# Side-chain changes in a minibinder against a bacterial PIN domain nuclease

The binder covers a largely helical surface of a bacterial PIN domain nuclease, where hydrophobic and small polar side chains lie beside a group of charged ones. All structures and binding effects described here come from computation, not experiment.

Target sequence: MKLLLDTHAALWWVSDDDRFGTTAERLMLASDAQVLLSAVVMWEITVKQALGKLTVPPTWSQTLLAGGANELPITLRHAAKVGDLPDHHRDPFDRLLVAQALTEDAILLSRVPALHAYGAAIAW

Starting binder sequence: DDEDEDEEMDADLNELKSGNVSDWTVYRILDKASLYKEKAKNRYRAQLEKVKKNPDDEEEKEELEKRRERYRKAYKAFMKVFLAVKEYEAQ

Predicted complex (target, then binder):
């Protein structure tokens, strides 16, 4: 069962934050969970840090990988899939994460209600 | 006792955060947290196989939930220790 973390999900999981969703937590701990850490999440964090909009533990990604997450690169298939998405949401990071979730048959772990409109499996 | 393991992990995390530790102690604590997580994961997976073989056994299902919670705690404790070790390395 492939699980794709959005940016807040990744940060709240690594920091043991109570805002992490109860359903998402049960999925993360399932014996067959395959947790994916997308390069999109790193990109969003890097952009937001440069803008002064986000502060994260410097080793957040190393910590998730050490816990058993697997890196998911951005592929041509992921990028092409974005073009198939309806025009519901303007955030390019969210659109690419949804494209990855659809392409990889992954459940996207996200609290963002607007993402349900794209038809990806969403849990929180 | 699961409570004893929790207390030990909390004490280890506090020791790391004190900043008055040797390299040997830091990496011993990290290794212990990693082994604790793997032990809890393996016990959970083994119990899941028991429940699959006996799906109507309510005692085994109750044990499965206990081991799942144990694994949850161990996973989160490992991440806290890992973050603390990385902060130590950055000094």
């Amino acid at each position: 069962m492939k699980l794709l973390l959005d940016t807040h999900a990744a940060l709240w999981w690594v920091s043991d934050d109570d805002r992490f969703g109860t359903t998402a937590e049960r999925l993360m701990l399932a014996s067959d969970a395959q947790v994916l850490l997308s390069a999109v999440v790193m990109w969003e964090i890097t952009v937001k840090q440069a803008l002064g909009k986000l502060t994260v533990p410097p080793t957040w990604s190393q910590t998730l990988l050490a816990g058993g997450a697997n890196e998911l690169p951005i592929t041509l298939r992921h990028a092409a899939k974005v073009g198939d998405l309806p025009d519901h949401h303007r955030d390019p990071f969210d659109r690419l994460l949804v494209a990855q979730a659809l392409t990889e048959d992954a459940i996207l772990l996200s609290r963002v209600p607007a993402l349900h409109a794209y038809g990806a499996a969403i849990a929180w | 006792d699961d409570e004893d393991e929790d207390e030990e992990m909390d004490a280890d995390l506090n020791e790391l955060k004190s900043g008055n530790v040797s390299d040997w102690t830091v990496y011993r604590i990290l290794d212990k947290a990693s082994l604790y997580k793997e032990k809890a994961k393996n016990r959970y997976r083994a119990q899941l196989e028991k429940v699959k073989k006996n799906p109507d056994d309510e005692e085994e299902k109750e044990e499965l939930e206990k081991r799942r919670e144990r694994y949850r705690k161990a996973y989160k404790a490992f991440m806290k220790v890992f973050l603390a070790v990385k902060e130590y390395e950055a000094q």

The 91-residue binder rests mainly on its third helix, which runs from target E25, R26 and L29, past W13 and D16, to T59, T63, A66 and G67. Each variant changes binder residues and is compared with the baseline, the best design so far.

## 1. R72V

With R72V, the predicted affinity of the binder for the target falls. In the third helix, R72 packs against target E25 and L29 and forms a salt bridge with E25. Valine's branched shape may fit poorly here, but the variant cannot be placed reliably on the target, so the cause is uncertain.

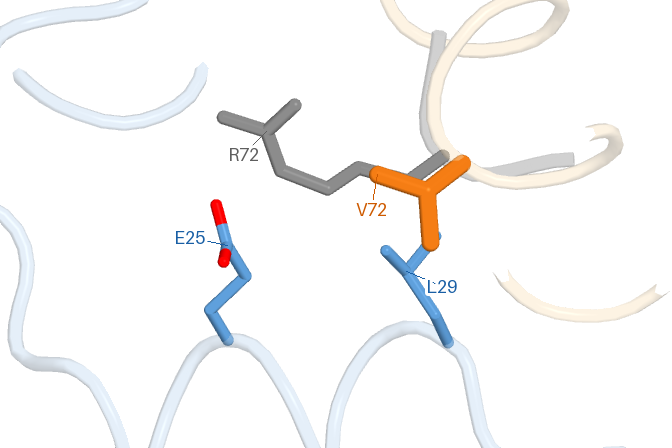
R72V beside target E25 and L29, with the old side chain gray, the new one orange and target residues blue. Only one of the repeated predictions is pictured each time, with dashes for its possible hydrogen bonds; the text follows the consensus of the predictions, so the two can differ.

## 2. L48M+F78Y

Consider L48M+F78Y, which is predicted to hurt binding. L48, in the second helix, only grazes target S31, while F78, in the third, lies against target A66 and G67. A hydroxyl might be awkward on that flat patch, but no dependable complex emerges and neither change can be singled out.

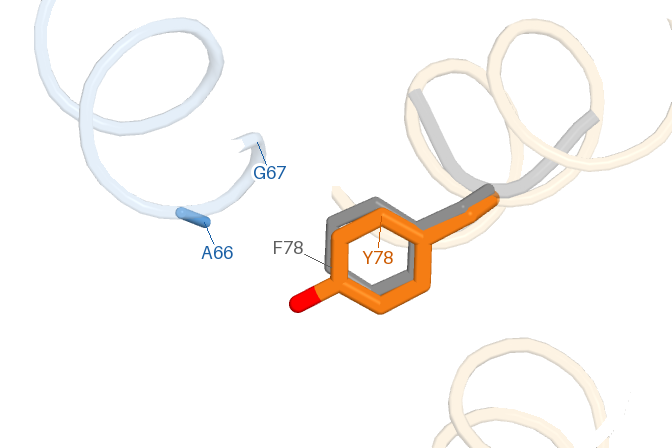
F78Y beside target A66 and G67.

## 3. Y71W

In the presence of Y71W, modelled binding appears enhanced. Tryptophan retains this third-helix position's packing against target L29 and adds a hydrogen bond to the L29 backbone, which plausibly explains the gain. Binder Y75 also gains a hydrogen bond to target W13, while binder K80 stops packing against target D16. Y71W enters the baseline.

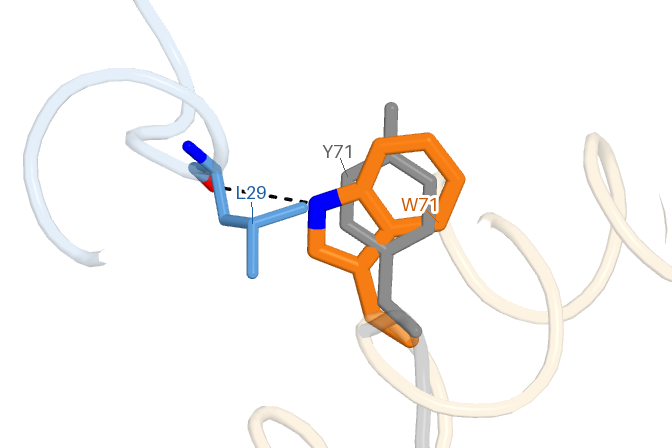
Y71W beside target L29.

## 4. L83M

With L83M, predicted affinity rises. Both residues pack against target T63, late in the third helix, but flexible, unbranched methionine may follow the surface more closely. Binder K37 now meets target G67, and the Y75 hydrogen bond to target W13 disappears. L83M is retained.

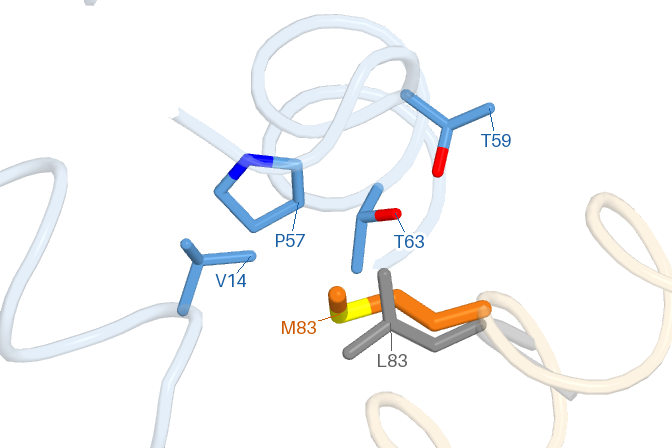
L83M among target V14, P57, T59 and T63.

## 5. K37M

The next change, K37M, is predicted to hurt binding. Lysine reaches from the second helix to target G67, whereas methionine makes no lasting contact. The loss of that contact, or of the positive charge, may be responsible.

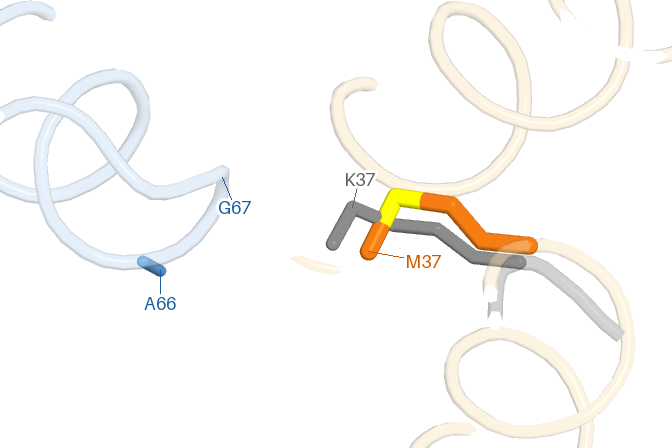
K37M near target A66 and G67.

## 6. R72G

In the presence of R72G, modelled binding appears essentially unaffected, and the baseline stands. Arginine packs against target E25 and L29, while glycine scarcely reaches L29. That packing therefore seems dispensable, and the earlier result may reflect valine itself or the different baseline.

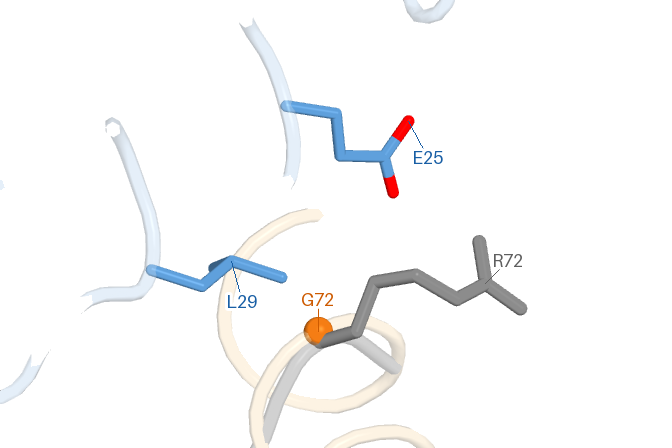
R72G beside target E25 and L29.

## 7. R45K+Y75L

With R45K+Y75L, predicted affinity rises. In the second helix, K45 gives up arginine's hydrogen bond to the target S31 backbone. In the third, L75 still packs against target W13 and G67 but loses tyrosine's hydrogen bond to the G67 backbone. Binder K37 also leaves G67. These losses do not explain the gain; leucine may simply fit better, although the changes cannot be separated. Both are carried forward.

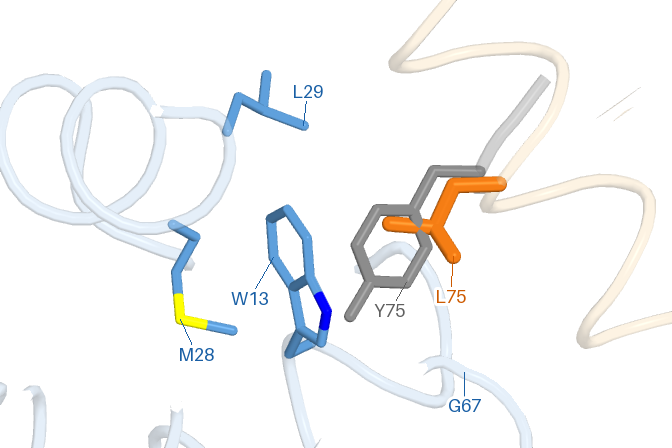
Y75L among target W13, M28, L29 and G67.

## 8. K76H

Consider K76H, which makes little difference to predicted binding and is not adopted. Histidine preserves this third-helix position's packing against target W13 and D16 and its hydrogen bond to the W13 backbone, but loses the D16 salt bridge. That bridge may matter little, or new packing by binder R68 and R72, on target L29 and E25 respectively, may compensate.

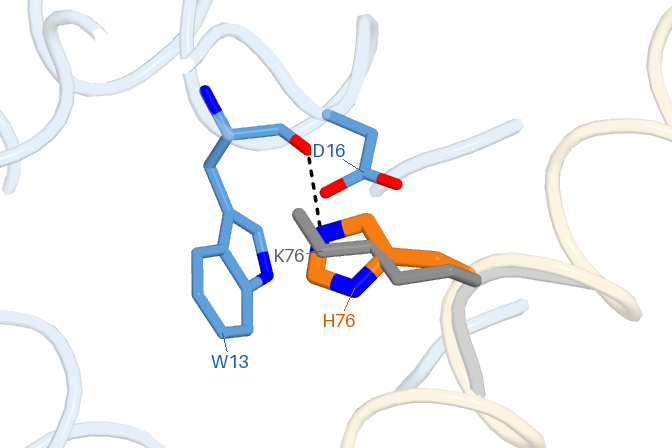
K76H beside target W13 and D16.

## 9. E38D+Y44H

In the presence of E38D+Y44H, modelled binding appears unaffected, and neither change is kept. Both lie in the second helix. Position 38 has no persistent target contact either way, and position 44 goes from brushing target L29 and S31 to brushing L29 alone. Binder R68 and R72 again gain packing, without evident benefit.

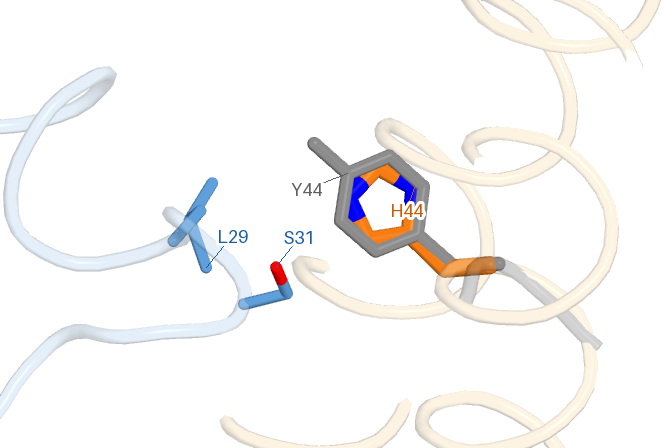
Y44H near target L29 and S31.

## 10. L75F+K86E

With L75F+K86E, predicted affinity falls sharply. F75 still packs against target W13 and G67, and E86, near the end of the third helix, still meets target T59. The contacts thus offer no explanation. The ring may crowd its site, the charge reversal may be unfavorable, or both.

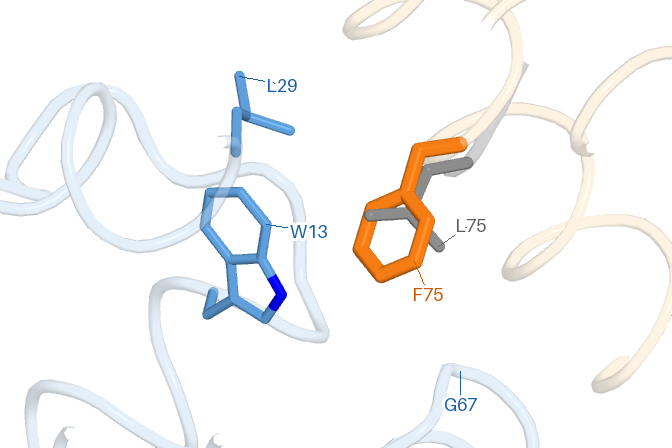
L75F among target W13, L29 and G67.

## 11. M83L

The reversion M83L is predicted to hurt binding. Leucine touches target T63 just as methionine does, so any difference presumably lies in the fit. The preference for methionine holds in this later baseline.

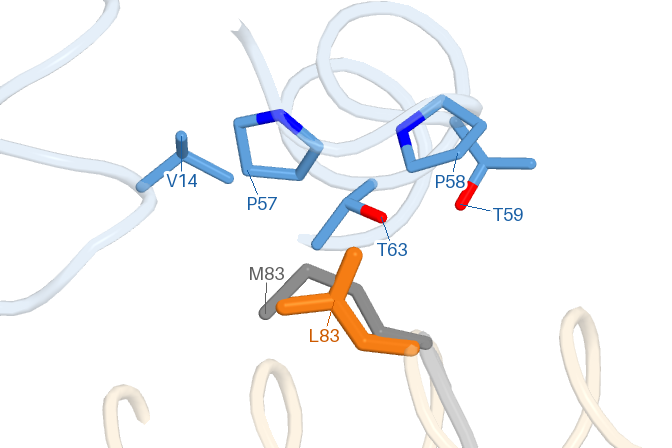
M83L among target V14, P57, P58, T59 and T63.

## 12. M83F

In the presence of M83F, modelled binding appears diminished. Phenylalanine packs against target P57 in place of T63, suggesting that a rigid ring cannot settle where methionine does.

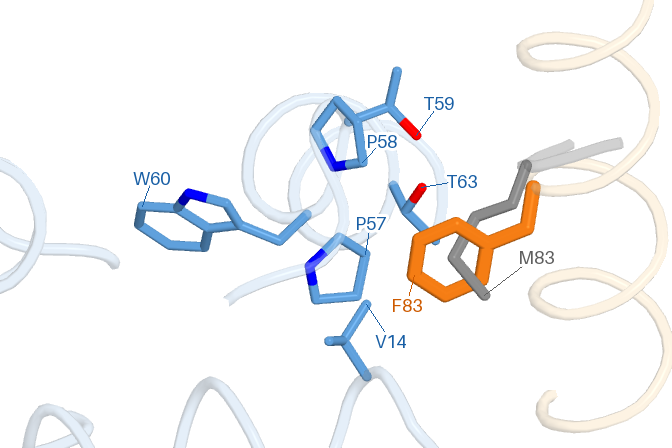
M83F among target V14, P57, T59, W60 and T63.

## 13. R72K+F82Y

With R72K+F82Y, predicted affinity stays about where it was, and the baseline is unchanged. R72 by now pairs with target D16; lysine instead pairs with and packs against E25, still touching L29. In the same helix, Y82 keeps phenylalanine's contacts with target Q62, T63 and A66. Binder R68 gains packing on target L29, but binder E69 approaches the like-charged target E25, so small effects may cancel.

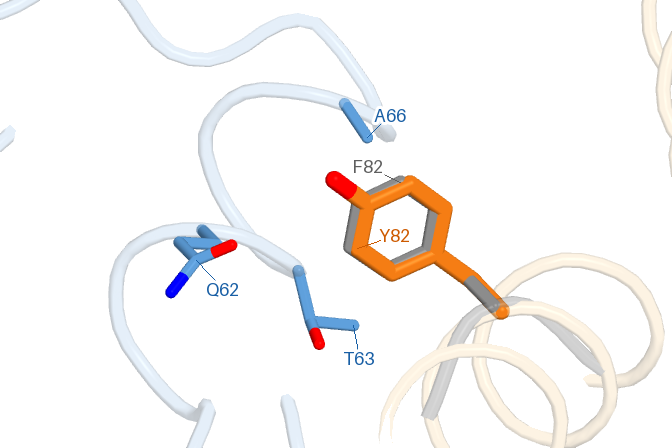
F82Y beside target Q62, T63 and A66.

## 14. K86N

Consider K86N, which is predicted to hurt binding. Asparagine still packs against target T59, so contact alone does not account for the loss. Lysine's positive charge or long, flexible chain may be what counts.

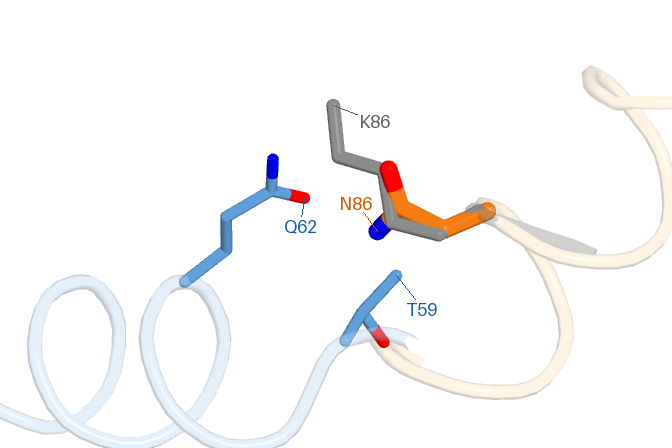
K86N beside target T59 and Q62.

## 15. F82W+K86D

In the presence of F82W+K86D, modelled binding appears greatly diminished. W82 keeps target T63 and A66 but loses Q62, while D86 remains against T59. Both variants with an acid at position 86 fare very poorly, which casts suspicion on negative charge, though each includes another change.

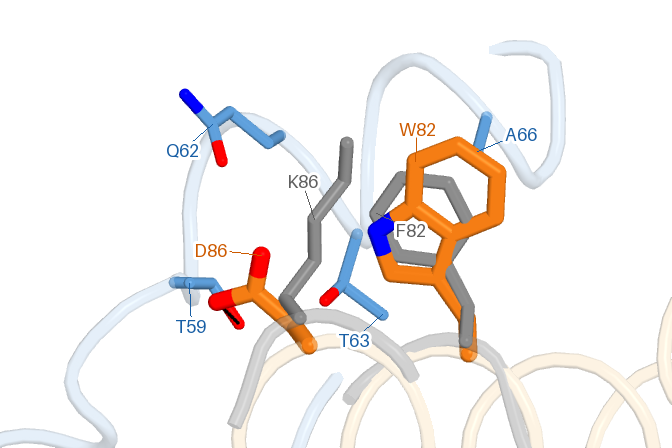
F82W+K86D beside target T59, Q62, T63 and A66.

## 16. K86Y

With K86Y, predicted affinity falls. Tyrosine maintains the contact with target T59, and binder M83 gains packing on target V14 and P57, but binder W71 loses its hydrogen bond to the target L29 backbone. That loss may contribute, as may the missing lysine charge.

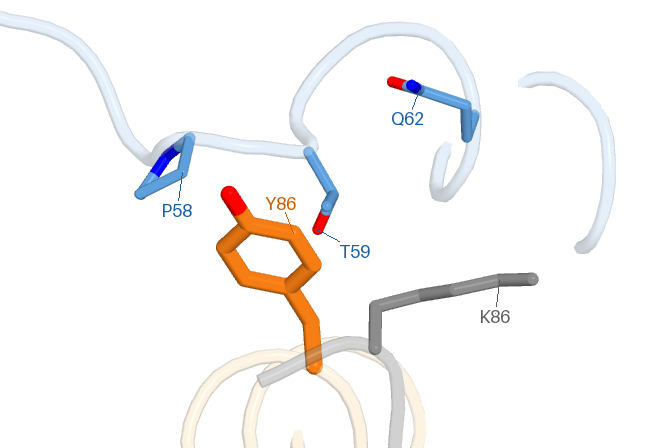
K86Y beside target P58, T59 and Q62.

## What the target wants from a binder

The best design carries R45K+Y71W+Y75L+L83M. It is predicted to bind far better than the starting design, through a confidently modelled interface.

Final binder sequence: DDEDEDEEMDADLNELKSGNVSDWTVYRILDKASLYKEKAKNRYKAQLEKVKKNPDDEEEKEELEKRRERWRKALKAFMKVFMAVKEYEAQ

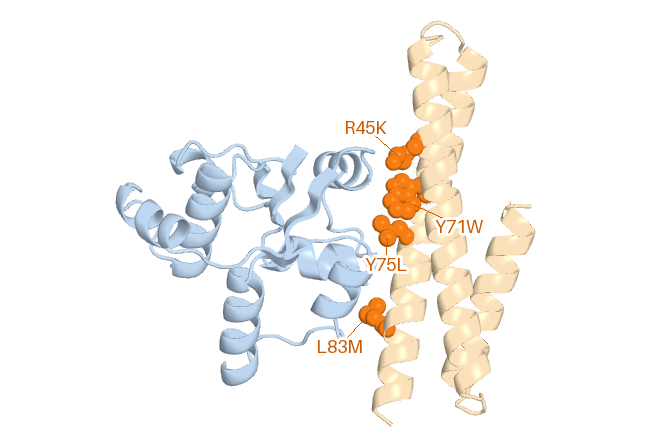
The final complex, with the target pale blue, the binder pale orange and side chains that differ from the start as orange spheres.

The predictions favor a largely hydrophobic face on the binder's third helix. They prefer tryptophan at 71, which packs on target L29 and hydrogen-bonds to its backbone, and flexible methionine at 83, against target T63. Leucine at 75 covers target W13 and G67, though its benefit is seen only together with R45K. Binder F78 rests on target A66, and M79, never varied, spans target W13, V14 and T63. At 82, phenylalanine covers target Q62, T63 and A66, and tyrosine seems tolerated.

Among the charged positions, the predictions favor lysine at 86, beside target T59, whereas the salt bridges from 72 and 76 appear dispensable. They argue against valine at 72, methionine at 37, leucine or phenylalanine at 83, and asparagine or tyrosine at 86. Acids at 86, phenylalanine at 75, tryptophan at 82 and L48M+F78Y also warrant caution, although that evidence comes only from paired changes.